The target was a bacterial two-component system response regulator, or possibly one domain of it: MKKILIIDDDEDIISLIKIILENESYSVIGASSGEEGIKTAIKQKPELILLDIMMPIMDGWEILKMLRTEESTRKIPVAMLTCKTDVKDKLTGLQEGAIDYITKPFSPEELIERVDKIFKILHI

The starting binder was a 63-residue helical minibinder: DALYDYLERLARRLARREPRSGRIFLNIIRKARREYRRDPAAKLNKARALDAIGKYIRDTLAR

Predicted starting complex, target first:
Amino acid sequence: MKKILIIDDDEDIISLIKIILENESYSVIGASSGEEGIKTAIKQKPELILLDIMMPIMDGWEILKMLRTEESTRKIPVAMLTCKTDVKDKLTGLQEGAIDYITKPFSPEELIERVDKIFKILHI
Amino acid sequence: DALYDYLERLARRLARREPRSGRIFLNIIRKARREYRRDPAAKLNKARALDAIGKYIRDTLAR
Repeated sequence: MKKILIIDDDEDIISLIKIILENESYSVIGASSGEEGIKTAIKQKPELILLDIMMPIMDGWEILKMLRTEESTRKIPVAMLTCKTDVKDKLTGLQEGAIDYITKPFSPEELIERVDKIFKILHI
Repeated sequence: DALYDYLERLARRLARREPRSGRIFLNIIRKARREYRRDPAAKLNKARALDAIGKYIRDTLAR
């Protein structure tokens, strides 16, 4: 069972993603802050991280950079969660090593398709 | 239960606009209902997720 970490300060988004992806036989862990997310990534070593860009204290770009600095997490694929119209953040994410973008609000179909595609491409 | 009936109606309305998304939520809601019928404590374990589904569908239908 593939393990996914969602880092998002919105508990409702965490709960929504968990129930959608767990219904597709993924194992999902939530973290509601960047600090919790990084600690969880190190401890649990998920195969994919879904990372919210717009968090209040530490933005998602800072968290992505920290994940890439830490040896145990730097190769974990990261897909960013972002607002639909944020083209500049999408370009920045690709430069910083994010593997995909998922726009908010996302449909459950889009979330499942993006996650499935990531695992298919990476052969995990 | 009235909650699950309400959520299923919302998911069916969503399916008129987004057929796949509506079916995905219907499946999730029906699975949650079966789990609740077997173990009523399971409703508490899923309460936030079910609320999030309802909120998502209402927000989507309002657009």

The site had a hydrophobic center, formed by target Leu16, Ile19 and Ile20 on one side and Phe106, Pro108 and Ile112 on the other. Its rim was polar and largely acidic, and included target Glu11, Asp12, Glu109 and Glu113. The binder lay across this surface with its second and third helices.

All structures and effects described here were computed, and none was measured experimentally. Each trial was compared with the parent sequence, meaning the best design up to that point.

## Trial 1: Ile24Tyr, Ala49Lys, Tyr56Phe

Three binder residues were substituted. Ile24, in helix 2, had rested against target Pro108, Glu109 and Ile112. In helix 3, Ala49 had touched target Ser15 and Ile19, while Tyr56 had contacted target Leu16, Phe106 and Pro108 and hydrogen-bonded to the Phe106 backbone.

Relative to the parent sequence, the substitutions made a far poorer predicted binder, and they were dropped. No reliable bound arrangement emerged. The larger side chains at 24 and 49 may have crowded the interface, and phenylalanine lacked the hydrogen-bonding hydroxyl, but these effects could not be separated.

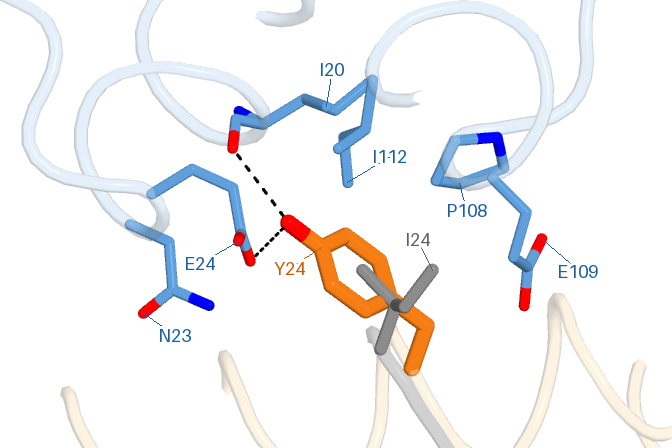
Binder Ile24Tyr, with the old side chain in gray, the new one in orange, and target Ile20, Asn23, Glu24, Pro108, Glu109 and Ile112 in blue. Dashes in these pictures mark polar contacts in a single prediction; the text follows the consensus of the predictions, so the two can differ.

## Trial 2: Ile28Val, Lys55Leu, Tyr56Phe

Tyr56Phe was combined with two other substitutions. Binder Ile28, in helix 2, had lain against target Ile19, Ile20 and Asn23, and binder Lys55, in helix 3, had only grazed target Asp12.

What this variant did to predicted binding was reduce it sharply, so the parent sequence stayed. Its position on the target was uncertain. Shortening residue 28 could have loosened the hydrophobic packing, and the missing hydroxyl at 56 was again a possible cause, though neither was isolated.

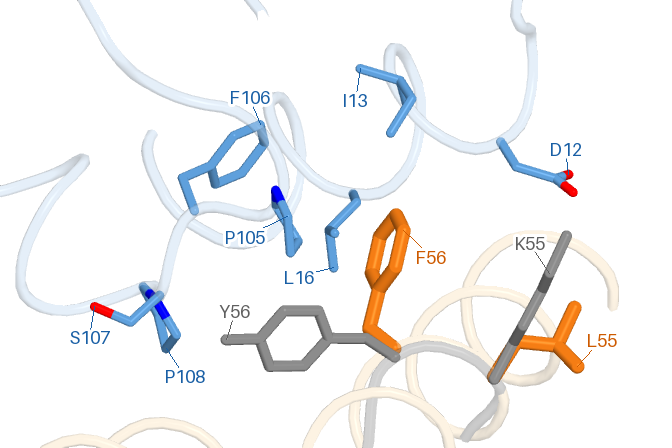
Binder Tyr56Phe and Lys55Leu, overlaid on the parent's pose, near target Asp12, Leu16, Phe106 and Pro108.

## Trial 3: Glu18His

Histidine replaced binder Glu18, a loop residue just before helix 2 that had made marginal contact with target Ser107.

The change seemed to help predicted binding greatly, and Glu18His entered the parent sequence. His18 made no consistent contact with the target, so the contacts did not explain the gain. One possibility was that removing a negative charge eased repulsion from the acidic rim.

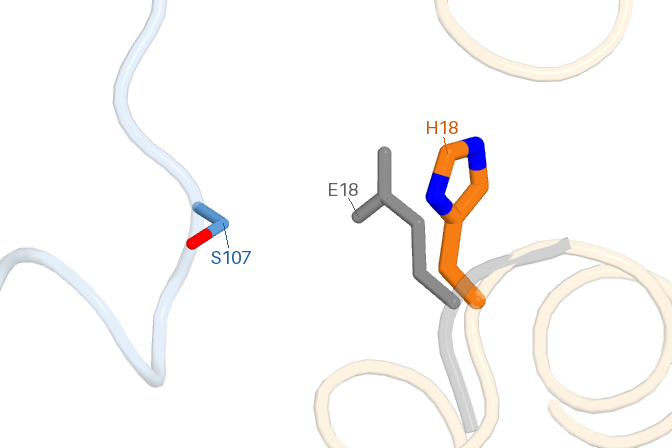
Binder Glu18His, shown with target Ser107.

## Trial 4: Ser21Tyr

Binder Ser21, a small helix 2 residue set against target Pro108, became tyrosine.

In this binder, Ser21Tyr severely reduced modelled binding and was discarded. The variant could not be placed on the target with confidence. Helix 2 probably passed too close to the proline to leave room for an aromatic ring.

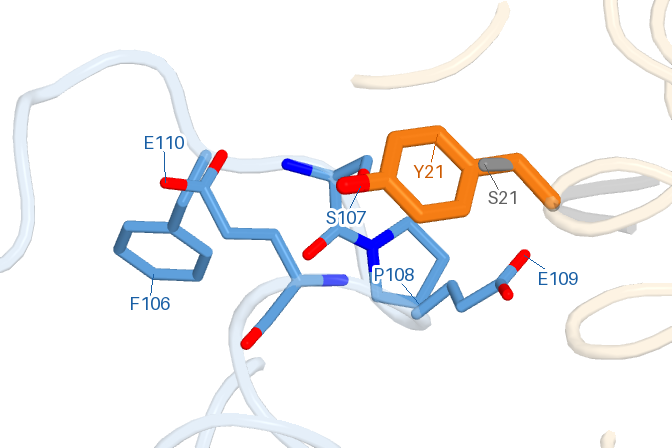
Binder Ser21Tyr, superimposed on the parent's pose, beside target Phe106 through Glu110.

## Trial 5: Tyr56Trp

Tryptophan replaced binder Tyr56, which in the current parent had contacted target Phe106 and Pro108 and hydrogen-bonded to the Phe106 backbone.

The computed effect was favorable for binding, and Tyr56Trp was carried forward. Trp56 kept those interactions and also lay against target Ser107. The indole appeared to suit this loop because it offered a broader surface while still supplying a hydrogen-bond donor.

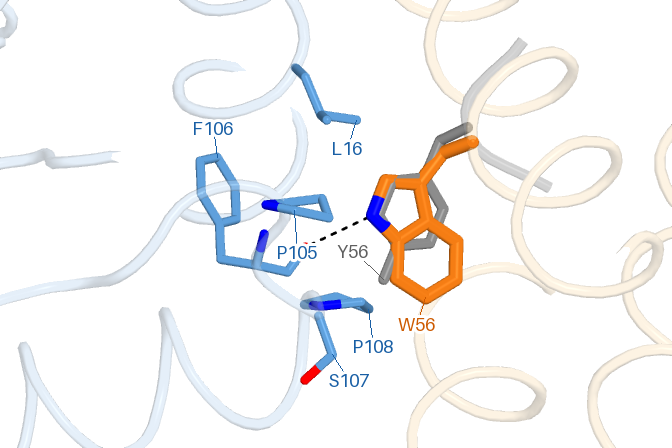
Binder Tyr56Trp among target Leu16, Pro105, Phe106, Ser107 and Pro108.

## Trial 6: Ala52Val

Binder Ala52, in helix 3, had touched target Leu16 in the parent and was changed to valine.

According to the prediction, the variant bound about as well as the parent sequence, which was retained. Val52 reached target Asp12 as well as Leu16. There seemed to be room for the branched side chain, but the added contact brought no clear benefit.

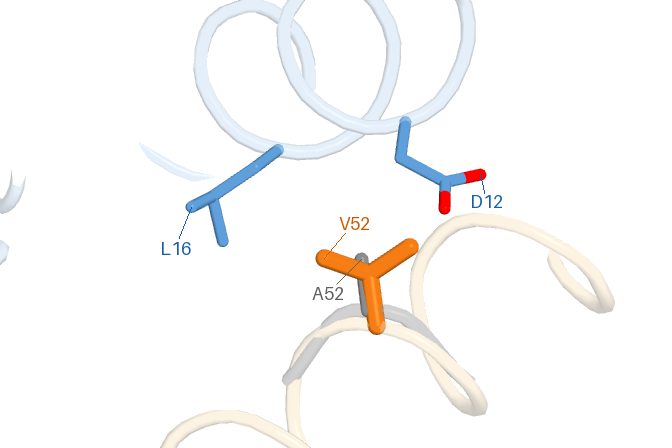
Binder Ala52Val beside target Asp12 and Leu16.

## Trial 7: Leu3Glu, Asn45Lys, Ala52Val

Ala52Val was repeated alongside substitutions at binder Leu3, in helix 1, and Asn45, in helix 3. Neither of those two had kept in regular contact with the target.

Relative to the parent sequence, the combination made a better predicted binder, and all three substitutions were adopted. Val52 again touched target Asp12 and Leu16, while Glu3 and Lys45 formed no lasting contacts. The unchanged binder Lys46 now leaned on target Ile19. Since valine alone had been neutral, the gain presumably needed at least one of the other substitutions, perhaps through a small shift of helix 3 or attraction between Lys45 and the acidic target.

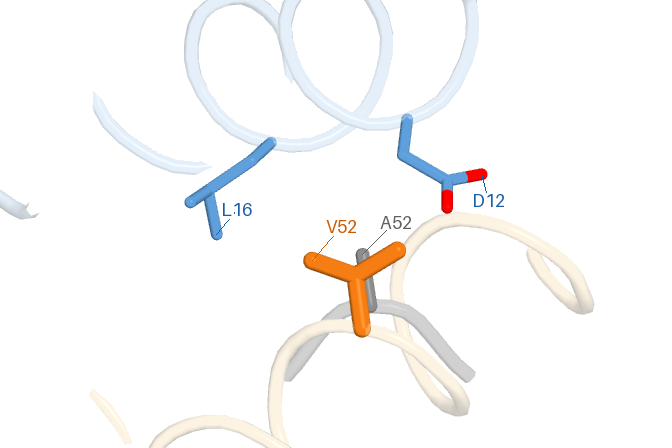
The binder's Ala52Val substitution, with target Asp12 and Leu16 drawn.

## Trial 8: Ser21Thr, Asn27Arg, Trp56Tyr

Two substitutions fell in binder helix 2, where Ser21 had met target Pro108 and Asn27 had brushed target Asn23. The third returned Trp56, which had covered target Phe106 through Pro108, to tyrosine.

What the variant did to computed binding was weaken it greatly, and it was set aside. Thr21 still touched target Pro108, and Arg27 formed a salt bridge with target Glu24. However, Tyr56 only skimmed its target partners, and binder Phe25 lost contact with target Leu16 and Ile20. A new ion pair at the rim apparently could not make up for a loosened center.

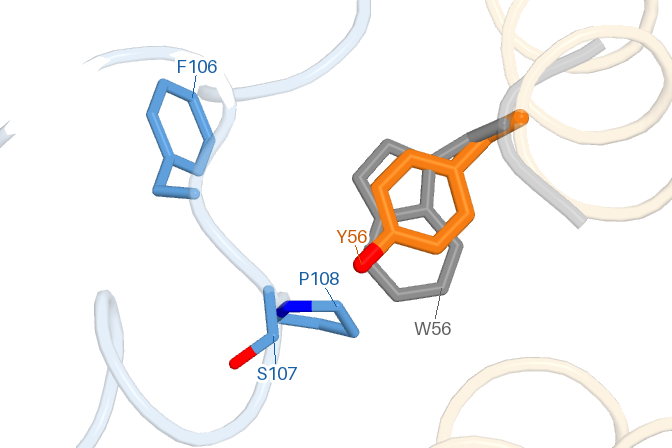
Binder Trp56Tyr beside target Phe106, Ser107 and Pro108.

## Trial 9: Arg20Lys

Lysine replaced binder Arg20, in helix 2, which had lain along target Glu109 and formed salt bridges with Glu109 and Glu113.

The change seemed to do little to predicted binding, and arginine was kept. Lys20 still touched target Glu109 but formed neither salt bridge. This suggested that those particular ion pairs were dispensable, at least while the position stayed positively charged.

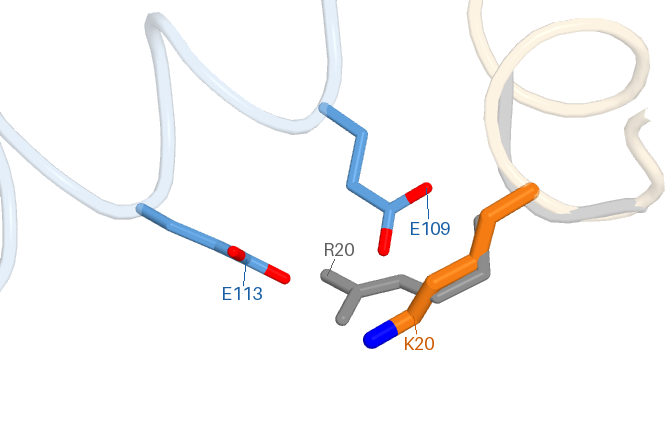
Binder Arg20Lys with target Glu109 and Glu113.

## Trial 10: Ser21Thr, Val52Ala, Trp56Tyr

Ser21Thr, opposite target Pro108, was combined with two reversions in helix 3. Binder Val52 had contacted target Asp12 and Leu16, and binder Trp56 had spanned target Phe106 through Pro108.

In this binder, the substitutions strongly reduced predicted binding, and none was kept. Thr21 stayed on target Pro108, and Ala52 touched only target Leu16. Tyr56 held the backbone hydrogen bond but packed against target Pro108 alone, and binder Lys46 left target Ile19. Thinner packing along helix 3 was a plausible cause. Trial 8 had also contained both Ser21Thr and Trp56Tyr, so the threonine's share remained unknown.

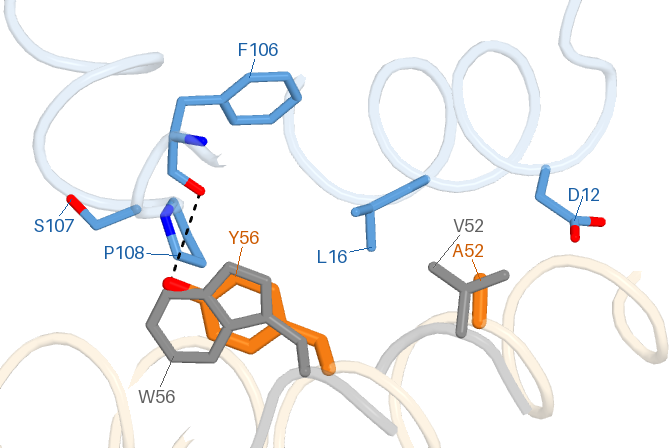
Binder Trp56Tyr and Val52Ala with target Asp12, Leu16, Phe106, Ser107 and Pro108.

## Trial 11: Ile28Tyr

Binder Ile28, which had nestled against target Ile19, Ile20 and Asn23, was changed to tyrosine.

The modelled effect was highly unfavorable for binding, and isoleucine remained. No well-defined complex was obtained. A long, rigid ring with a polar tip probably fitted poorly where a compact aliphatic side chain had met the target helix.

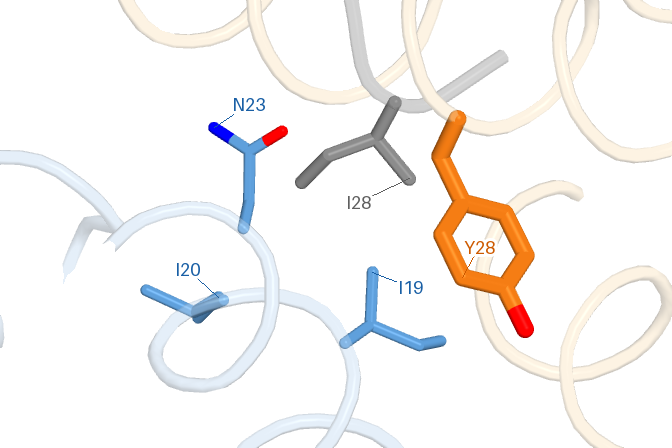
Binder Ile28Tyr near target Ile19, Ile20 and Asn23.

## Trial 12: Arg20Glu, Tyr36Phe, Trp56Phe

The charge was reversed at binder Arg20, the partner of target Glu109 and Glu113. Phenylalanine replaced both Tyr36, a helix 2 residue without persistent target contact, and Trp56, the hydrogen-bond donor to target Phe106.

According to the prediction, this variant bound far worse than the parent sequence, which stayed in place. Glu20 touched target Glu109 without salt bridges, and Phe36 remained outside the interface. Phe56 contacted target Leu16 and Phe106 but made no hydrogen bond. Binder Lys46 and Ala49 also lost their respective contacts with target Ile19 and Ser15. Charge repulsion and the lost hydrogen bond were both likely contributors, in unknown proportions.

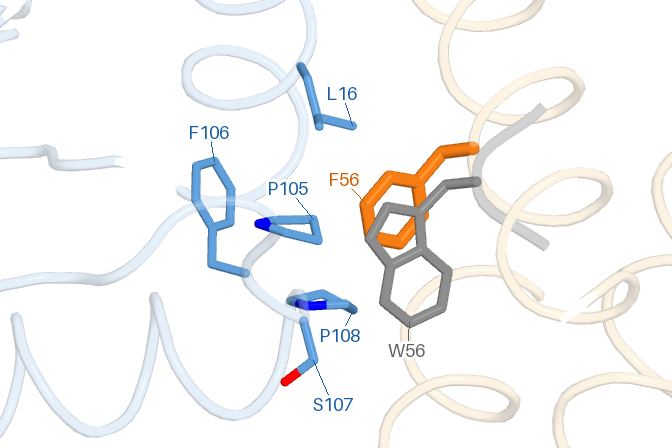
Binder Trp56Phe with target Leu16 and Pro105 through Pro108.

## Trial 13: Ala49Lys

Ala49Lys was tested alone. The binder's alanine had pointed its methyl group at target Ser15 and Ile19.

Relative to the parent sequence, lysine made a much poorer predicted binder and was not adopted. The variant had no dependable binding pose. Its long side chain probably could not fit between the closely apposed helices, which may also have contributed to the result of trial 1.

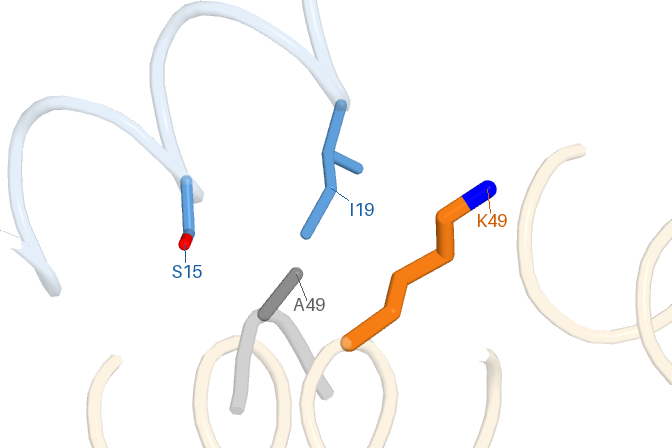
Binder Ala49Lys beside target Ser15 and Ile19.

## Trial 14: Ala49Leu

The same binder alanine, facing target Ser15 and Ile19, was changed to leucine.

What leucine did to expected binding was lower it steeply, so Ala49 stayed. Again the complex could not be modelled confidently. Because a hydrophobic residue and a charged one had both fared badly, size was the simpler explanation.

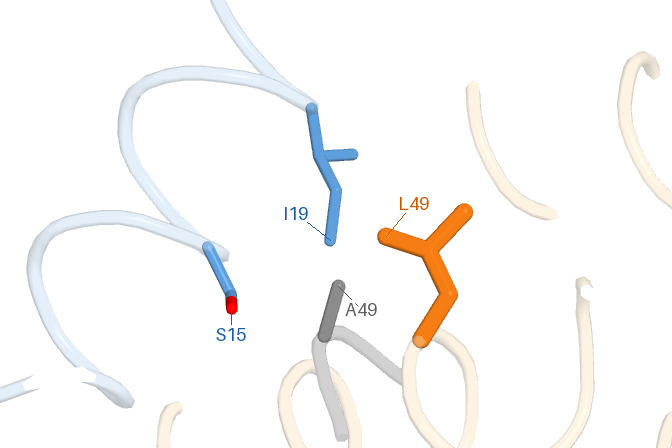
Binder Ala49Leu beside target Ser15 and Ile19.

## Trial 15: Ile24Gln, Phe25Asp, Lys46Leu

Polar residues replaced binder Ile24, which had contacted target Pro108, Glu109 and Ile112, and its helix 2 neighbor Phe25, which had bridged target Leu16, Ile20 and Pro108. Leucine replaced binder Lys46, which had rested on target Ile19.

The changes seemed to hurt predicted binding badly and were discarded. No convincing bound position was found. Loss of hydrophobic surface at 24 and 25 was the likeliest reason, although no single substitution could be assigned the effect.

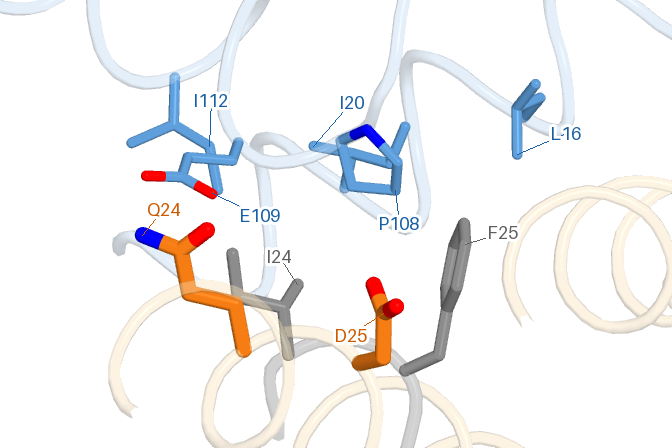
Binder Ile24Gln and Phe25Asp with target Leu16, Ile20, Pro108, Glu109 and Ile112.

## Trial 16: Phe25Glu

Glutamate replaced binder Phe25, whose ring had sat among target Leu16, Ile20 and Pro108.

In this binder, Phe25Glu greatly reduced computed binding, and the parent sequence stood. The variant's placement on the target was unresolved. Burying a carboxylate among nonpolar residues would be costly, and the ring's packing was presumably lost too, consistent with the aspartate variant in trial 15.

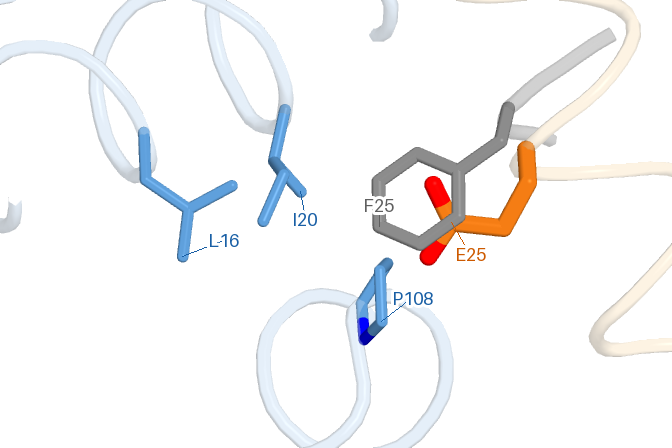
Binder Phe25Glu with target Leu16, Ile20 and Pro108.

## Final design

The best design came from trial 7. It carried Leu3Glu, Glu18His, Asn45Lys, Ala52Val and Tyr56Trp, and was predicted to bind far better than the starting binder.

Final sequence: DAEYDYLERLARRLARRHPRSGRIFLNIIRKARREYRRDPAAKLKKARALDVIGKWIRDTLAR

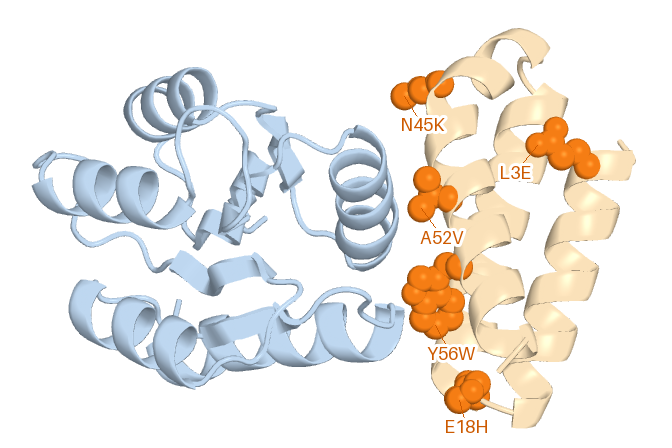
The final complex, with the target in pale blue, the binder in pale orange, and side chains that differ from the start as orange spheres.

## What the predictions favored

The predictions favored a hydrophobic face on binder helix 2, with Ile24, Phe25 and Ile28 covering the target's nonpolar center. Single substitutions supported this at 25 and 28, while position 24 was changed only in combinations. On helix 3, they favored tryptophan at 56, which joined broad packing to a hydrogen bond with the target Phe106 backbone. Small residues were preferred where the chains came close, namely binder Ser21 against target Pro108 and binder Ala49 against target Ser15 and Ile19.

At the rim, arginine and lysine served about equally at binder position 20. Binder Arg48 paired with target Asp12 but was never varied. Histidine was much preferred to glutamate at binder position 18, despite making no stable contact, and Val52 was part of a gain only alongside Glu3 and Lys45.

The predictions argued against bulky side chains at binder positions 21 and 49, tyrosine at 28 and an acidic residue at 25. Less directly, they also argued against losing the hydrogen-bond donor at 56 and placing negative charge opposite target Glu109 and Glu113.